The target is an AMP-dependent synthetase/ligase domain-containing protein from Acidobacteriota, possibly just one domain of it. The site is mainly helical, with hydrophobic side chains bordered by charged ones.

Target sequence: MREVKNLMADDLISTIYRERIRAARTRRFDLNAVAKASSIIIMHTLLGIELKIGRCRILCPDLTTAKYLSVFARLGVQTVAVPYDITQISRLAEDLDSSFSKMLLLTASLSTDHGERILKRAVNALIKDQRDEINSIGSGPAVPQFNQNTKQRRPQNS

Starting minibinder, 79 residues: MSEAEKLFERVEEAMEETAAKAKARGDEDELVDILAAFLEFARSYFFSPEGFYERFKGRSPEEMARVFRELVERFRRRR

Predicted starting complex, target first:
């Protein structure tokens, strides 16, 4: 059990989520309309930047946030923590996309030995494992802990 | 051949042996679990061979095979 946890590399999406995203000041974001990962598109519309997940559309504040969310939509995550700091979001989005892309490239390199159908099932197991771990870690409260402490009458530190 | 590559080859050997047994039994679900576990090891190695070595240096072939089988079992339980 503990040794399996030690296999998690720094560039796994679930590891990035635990160690870099959930360690920052974040808010919860609901991708509640996520039905399937079959169609995930970032669109420039008259209303601004929209992330389309299947038949559902989410208006995003900017392209950087849409790119960030799209990785979690591809994993099938329904709620996710999003940092407040846009520069953190930008760096994370690049690392998350790189992690996902490298997984797909490695999978393609192994497909000749085991058949495409079997290997696709194995990739889906990997995606599910990362999704389950992200869901287990959770997305935090809807209100940041800093704001929550202020509202809960905690004294300011001297 | 680097030390990280030699260590990774121990995992490949365990994967091949385990996969061959699953194929002989016709156990497709177990083969899927085995390949998922191997993909996780392979991803760890190829993204950072140095990090892979640091995590697993000093382990015997038997210890590496045990770690691999534990990961296979994780995928089986989460199926």
């Amino acid at each position: 059990m503990r040794e399996v946890k030690n296999l998690m590399a720094d560039d796994l999406i679930s590891t990035i989520y635990r160690e870099r995203i959930r360690a920052a000041r974040t808010r919860r974001f609901d991708l509640n309309a996520v039905a399937k990962a079959s169609s995930i598109i970032i669109m420039h519309t008259l209303l601004g930047i929209e992330l389309k997940i299947g038949r559902c559309r989410i208006l995003c504040p900017d392209l950087t946030t849409a790119k960030y969310l799209s990785v979690f939509a591809r994993l099938g995550v329904q709620t996710v923590a999003v940092p407040y700091d846009i520069t953190q979001i930008s760096r994370l989005a690049e690392d998350l996309d790189s992690s996902f892309s490298k997984m797909l490239l490695l999978t393609a390199s192994l497909s000749t030995d085991h058949g495409e159908r079997i290997l696709k099932r194995a990739v889906n197991a990997l995606i599910k494992d990362q999704r389950d771990e992200i869901n287990s870690i959770g997305s935090g409260p809807a209100v940041p802990q800093f704001n929550q402490n202020t509202k809960q009458r905690r004294p300011q530190n001297s | 051949m680097s030390e990280a590559e030699k260590l990774f080859e121990r995992v490949e050997e365990a994967m091949e042996e385990t996969a061959a047994k699953a194929k002989a039994r016709g156990d497709e679900d177990e083969l899927v679990d085995i390949l998922a576990a191997f993909l996780e090891f392979a991803r760890s190695y190829f993204f950072s061979p140095e990090g892979f070595y640091e995590r697993f240096k000093g382990r015997s072939p038997e210890e590496m095979a045990r770690v691999f089988r534990e990961l296979v079992e994780r995928f089986r339980r989460r199926r």

All structures and binding effects described here are computed, not measured. The binder starts with its second helix against the site and further contacts from its third and fourth. Each mutant is made from the running best, initially this starting design.

## Mutant 1

What follows from changing arginine 55 to glutamate in the binder's third helix?

Prediction: The edit is harmless but not kept. Arg55 only grazes target Leu7 and Ala9, so little seems lost when glutamate makes no lasting contact.

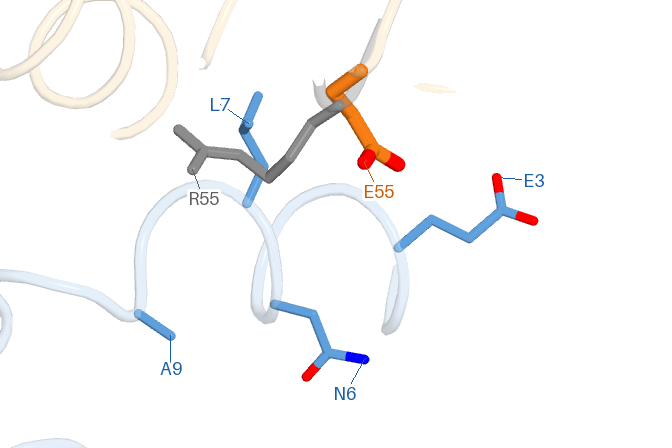
Arginine 55 (gray) to glutamate (orange), with target Glu3, Asn6, Leu7 and Ala9 in blue. Each close-up shows one of several predicted models, with close polar atoms joined by dashes; the text follows the consensus of the predictions, so the two can differ.

## Mutant 2

How do glutamate 28 to arginine, alanine 36 to serine and glutamate 70 to lysine fare together?

Prediction: The mutant scores far below the running best and cannot be placed reliably. Glu28 forms salt bridges with target Arg117 and Arg121, which arginine would probably repel, though the other edits may contribute.

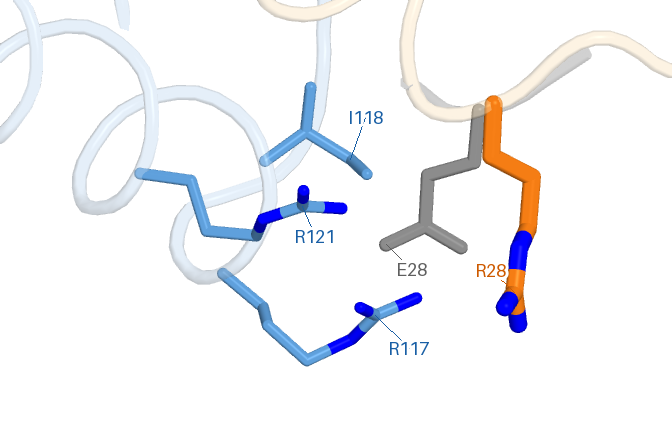
Glutamate 28 to arginine, overlaid on the earlier pose, with target Arg117 and Arg121.

## Mutant 3

What about arginine 55 to lysine?

Prediction: The effect is neutral, and arginine stays. Lysine packs against target Leu7, hydrogen-bonds to its backbone and pairs with target Asp10, yet these added contacts bring no advantage.

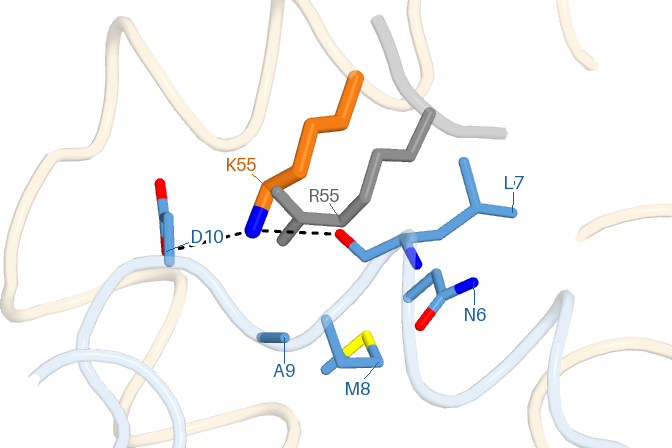
Arginine 55 to lysine, with target Leu7 and Asp10.

## Mutant 4

What does leucine 35 to histidine do in the second helix?

Prediction: The modelled interface deteriorates sharply, leaving no trustworthy pose. Leu35 rests against target His114 and Leu119, a patch that probably suits an oily side chain better than a polar ring.

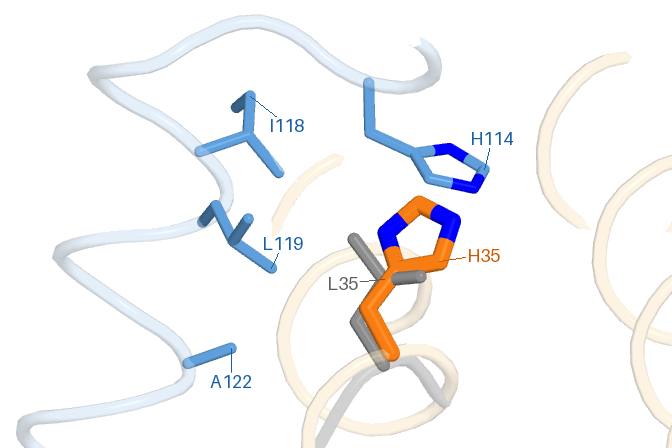
Leucine 35 to histidine, overlaid on the earlier pose, with target His114 and Leu119.

## Mutant 5

What comes of alanine 36 to tyrosine, phenylalanine 47 to lysine and phenylalanine 56 to tryptophan?

Prediction: The effect is strongly negative, and the pose uncertain. The original residues touch target Ala122, Asp11 with Lys102, and Leu7, respectively. Crowding by Tyr36 is plausible but not tested separately.

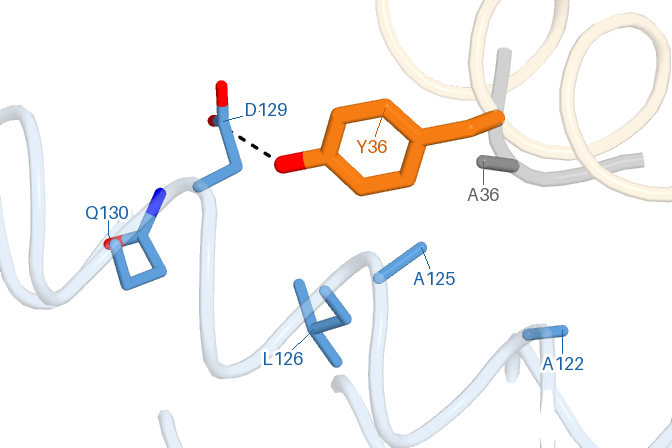
Alanine 36 to tyrosine, with target Ala122, Ala125 and Leu126.

## Mutant 6

How about leucine 31 to phenylalanine, leucine 35 to arginine and valine 67 to threonine?

Prediction: This mutant comes out far behind, with no dependable placement. The two leucines cover target His114, Ile118 and Leu119, while Val67 hardly reaches the target. Burying a charge at position 35 is one possible cause.

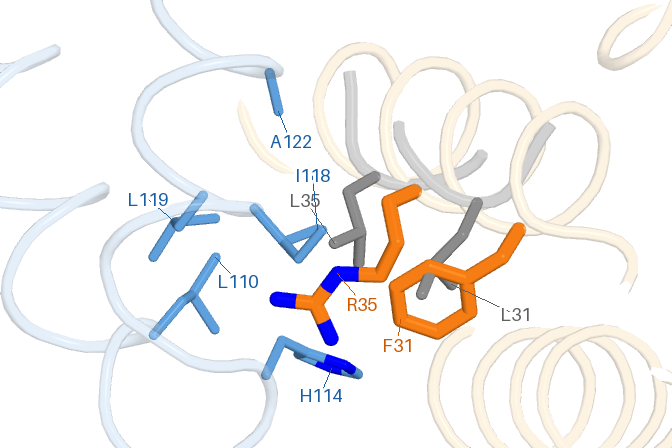
Leucine 35 to arginine and leucine 31 to phenylalanine, overlaid on the earlier pose, with target His114, Ile118 and Leu119.

## Mutant 7

Does glutamate 70 to aspartate, in the fourth helix, matter?

Prediction: It scores level with the running best and is not kept. The shorter side chain escapes the like charge of target Glu3 but loosens contact with target Val4, effects that may cancel.

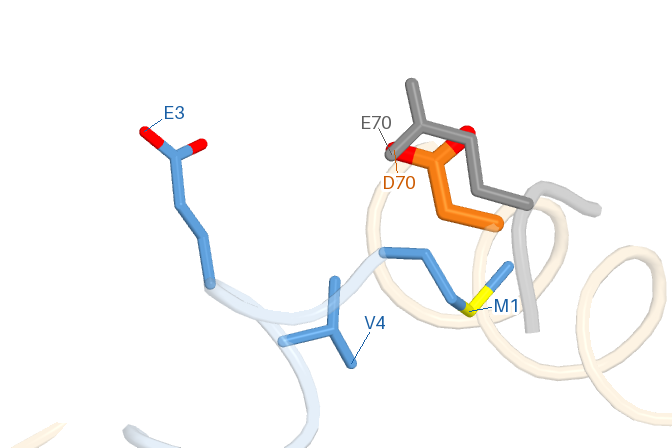
Glutamate 70 to aspartate, with target Met1, Glu3 and Val4.

## Mutant 8

What follows from leucine 35 to tyrosine, arginine 59 to glutamate and phenylalanine 75 to methionine?

Prediction: The combination is very harmful. Tyr35 gains a hydrogen bond to target His114, but binder Leu31 and Leu39 lose target Ile118 and Leu110, respectively. Met75 keeps target Leu126 while losing Ala125 and Asp129, and loop position 59 has little contact either way. Lost packing may outweigh the new bond.

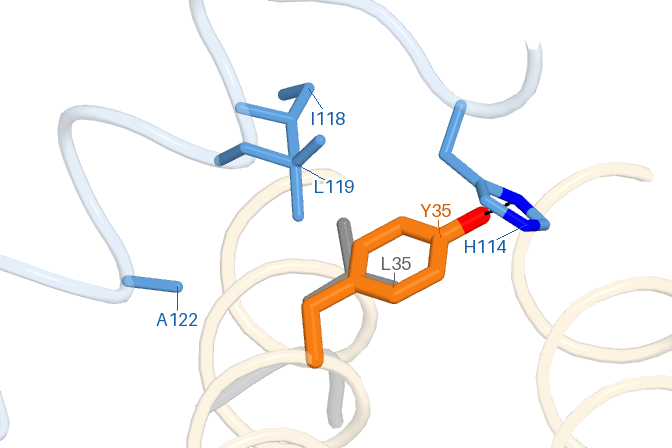
Leucine 35 to tyrosine, with target His114, Ile118 and Leu119.

## Mutant 9

How does leucine 71 to phenylalanine fare in the fourth helix?

Prediction: It scores far below the running best, without a credible pose. Leu71 sits against target Val4, where a rigid ring may not fit.

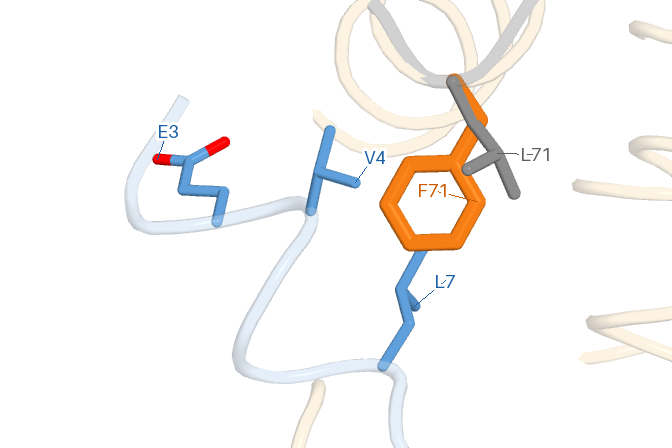
Leucine 71 to phenylalanine, overlaid on the earlier pose, with target Val4 and Leu7.

## Mutant 10

And leucine 71 to methionine?

Prediction: The modelled interface holds steady, so the running best stands. Methionine retains target Val4 and adds target Met8, perhaps fitting because it is flexible.

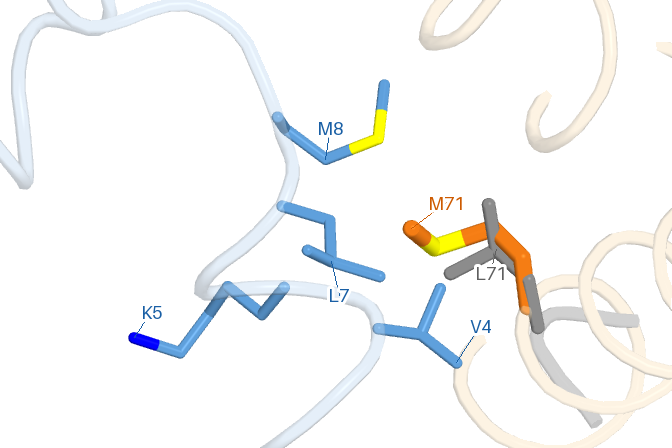
Leucine 71 to methionine, with target Val4 and Met8.

## Mutant 11

And leucine 71 to glutamine?

Prediction: The edit is helpful, giving a new running best. Glutamine still touches target Val4. Elsewhere, binder Arg43 gains hydrogen bonds to target Ser99 and the backbone of target Asp11, while binder Phe47 loses Asp11. The benefit may be indirect, since the local contact does not explain it.

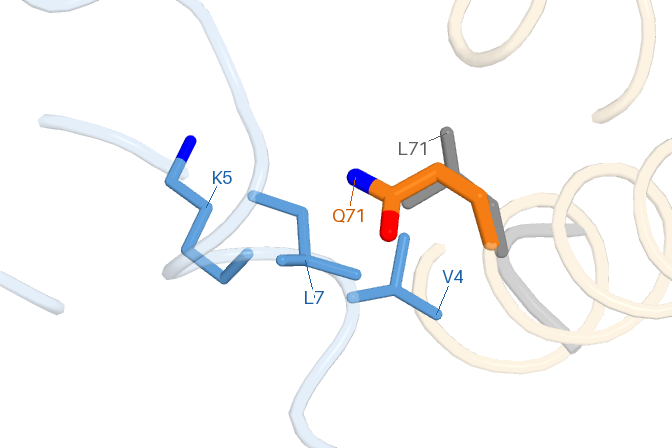
Leucine 71 to glutamine, with target Val4, Lys5 and Leu7.

## Mutant 12

What comes of glutamate 28 to tryptophan, phenylalanine 38 to tryptophan and glutamate 40 to methionine?

Prediction: The modelled interface deteriorates greatly, and placement becomes unreliable. Tryptophan cannot replace Glu28's salt bridges, a likely cost, although changes beside target Leu110 and Leu126 could also matter.

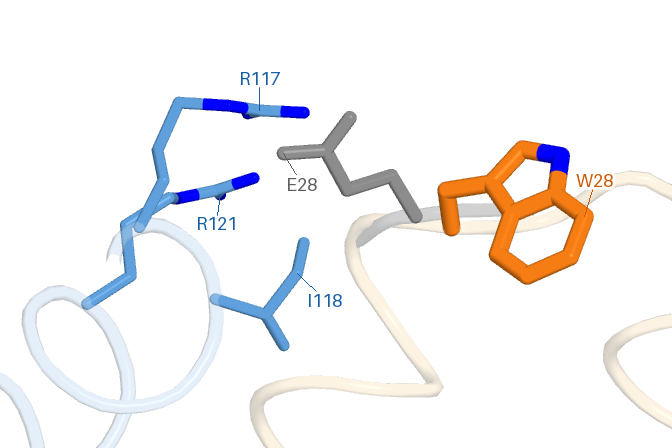
Glutamate 28 to tryptophan, overlaid on the earlier pose, with target Arg117 and Arg121.

## Mutant 13

How about arginine 55 to methionine, phenylalanine 56 to isoleucine and glutamine 71 to methionine?

Prediction: The mutant falls far behind, its pose unresolved. In the running best, Arg55 and Phe56 both touch target Leu7, with Arg55 hydrogen-bonding to its backbone. Disturbing both while surrendering Gln71 may compound the loss.

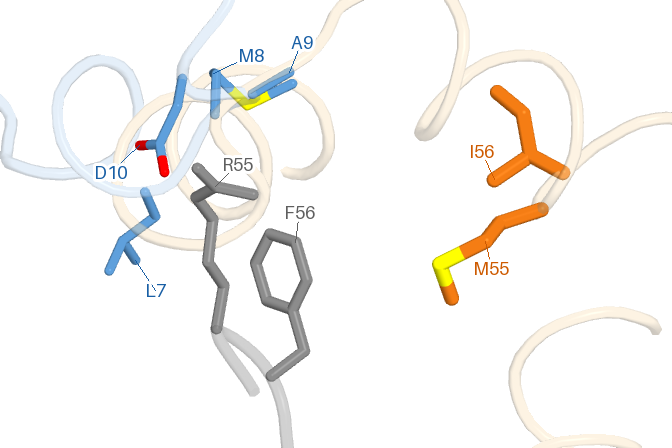
Arginine 55 to methionine and phenylalanine 56 to isoleucine, overlaid on the earlier pose, with target Leu7 and Ala9.

## Mutant 14

What does phenylalanine 56 to tyrosine do in the third helix?

Prediction: It is harmless, leaving the running best unchanged. Contact with target Leu7 fades, as does binder Arg43's bond to target Ser99, suggesting that neither is essential.

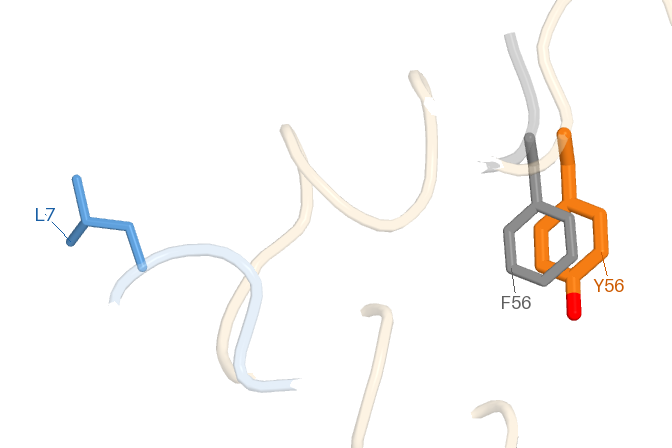
Phenylalanine 56 to tyrosine, with target Leu7.

## Mutant 15

What follows from valine 32 to threonine, arginine 55 to tyrosine and glutamate 70 to asparagine?

Prediction: The effect is heavily negative, with no convincing pose. Val32 lies against target Arg121 and Ala122, where threonine might bury a hydroxyl. Positions 55 and 70 tolerate other edits, but these replacements are untested alone.

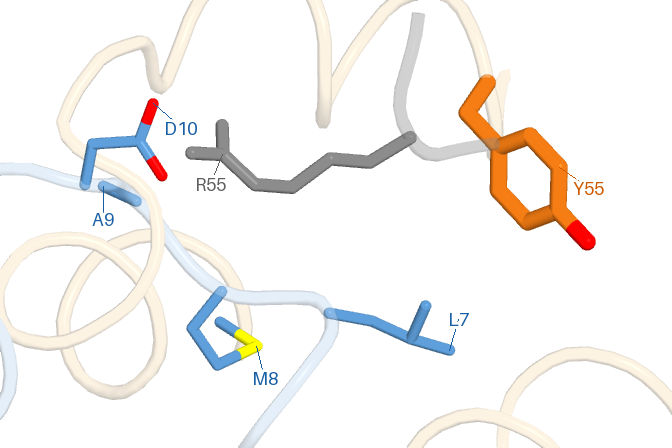
Arginine 55 to tyrosine, overlaid on the earlier pose, with target Leu7 and Ala9.

## Mutant 16

How does alanine 36 to glutamate fare in the second helix?

Prediction: It is very harmful, and the binder's position becomes uncertain. Ala36 nestles against target Ala122 and Leu126, apparently leaving little room for a longer, charged side chain.

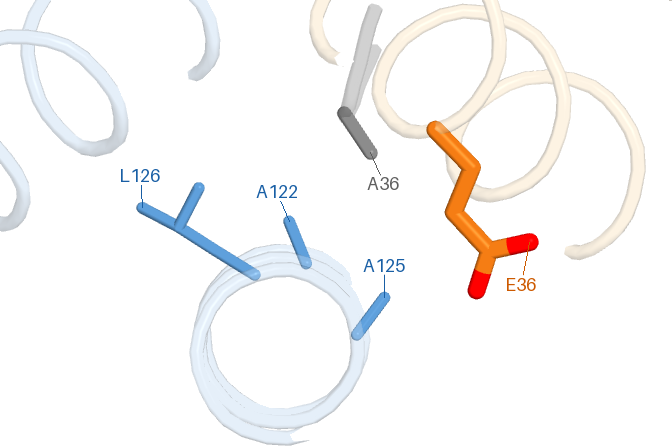
Alanine 36 to glutamate, with target Ala122, Ala125 and Leu126.

## Mutant 17

What comes of phenylalanine 38 to tyrosine, arginine 43 to leucine and phenylalanine 56 to tyrosine?

Prediction: The modelled interface improves, and all three edits are kept. Tyr38 retains target Leu110, while Tyr56 loses target Leu7. Leu43 gives up arginine's polar bonds to target Asp11 and Ser99 and lies against target Leu12, Lys102 and Met103. Binder Leu39 trades target Leu126 for Ala122 and Val123. Better hydrophobic packing is a plausible reason, but no single edit can be credited.

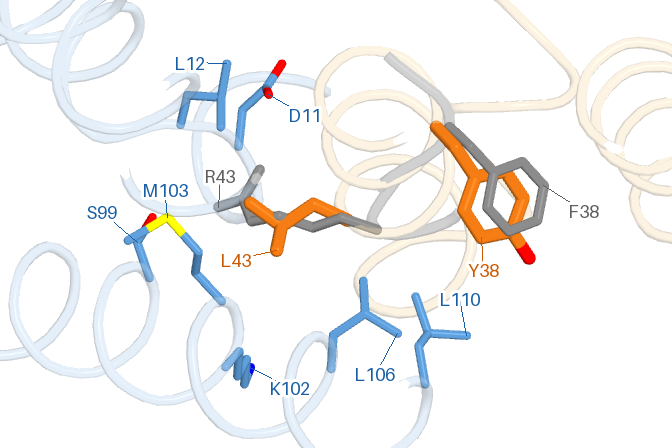
Arginine 43 to leucine and phenylalanine 38 to tyrosine, with target Leu12, Lys102, Met103 and Leu110.

## The resulting design

Mutant 17 is the overall best, far ahead of the start in the prediction. It carries Tyr38, Leu43, Tyr56 and Gln71.

Final sequence: MSEAEKLFERVEEAMEETAAKAKARGDEDELVDILAAYLEFALSYFFSPEGFYERYKGRSPEEMARVFREQVERFRRRR

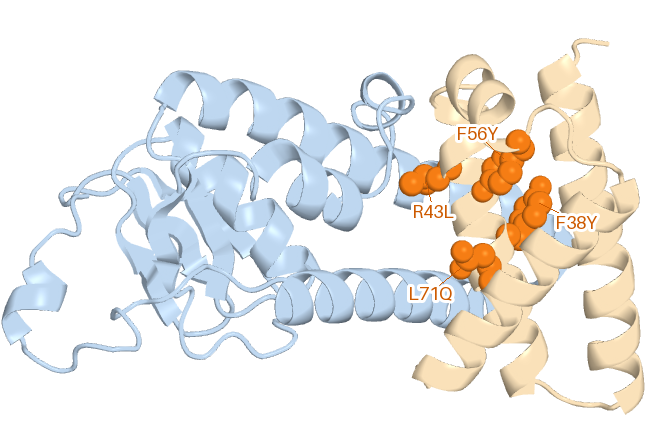
The final complex, with the target pale blue, the binder pale orange and the changed side chains as orange spheres.

## What this target wants

The predictions favor a hydrophobic face on the binder's second helix: Leu31, Val32, Leu35, a small Ala36 and Leu39, joined in the best design by Tyr38 and Leu43. Complementary charges flank it, with binder Glu28 and Asp29 facing target arginines, and binder Arg74 and Arg78 facing target Asp129. Nearby, binder Phe75 covers target Ala125 and Leu126. Glutamine is favored at binder position 71, although it has no steady target contact in the final model.

The clearest things to avoid in the binder are histidine at 35, glutamate at 36 and phenylalanine at 71, each predicted to be very harmful alone. Replacing Glu28, Val32 or Phe75 looks risky, but only on evidence from combined edits. Positions 55, 56 and 70 accept the single edits tried, without predicted gain.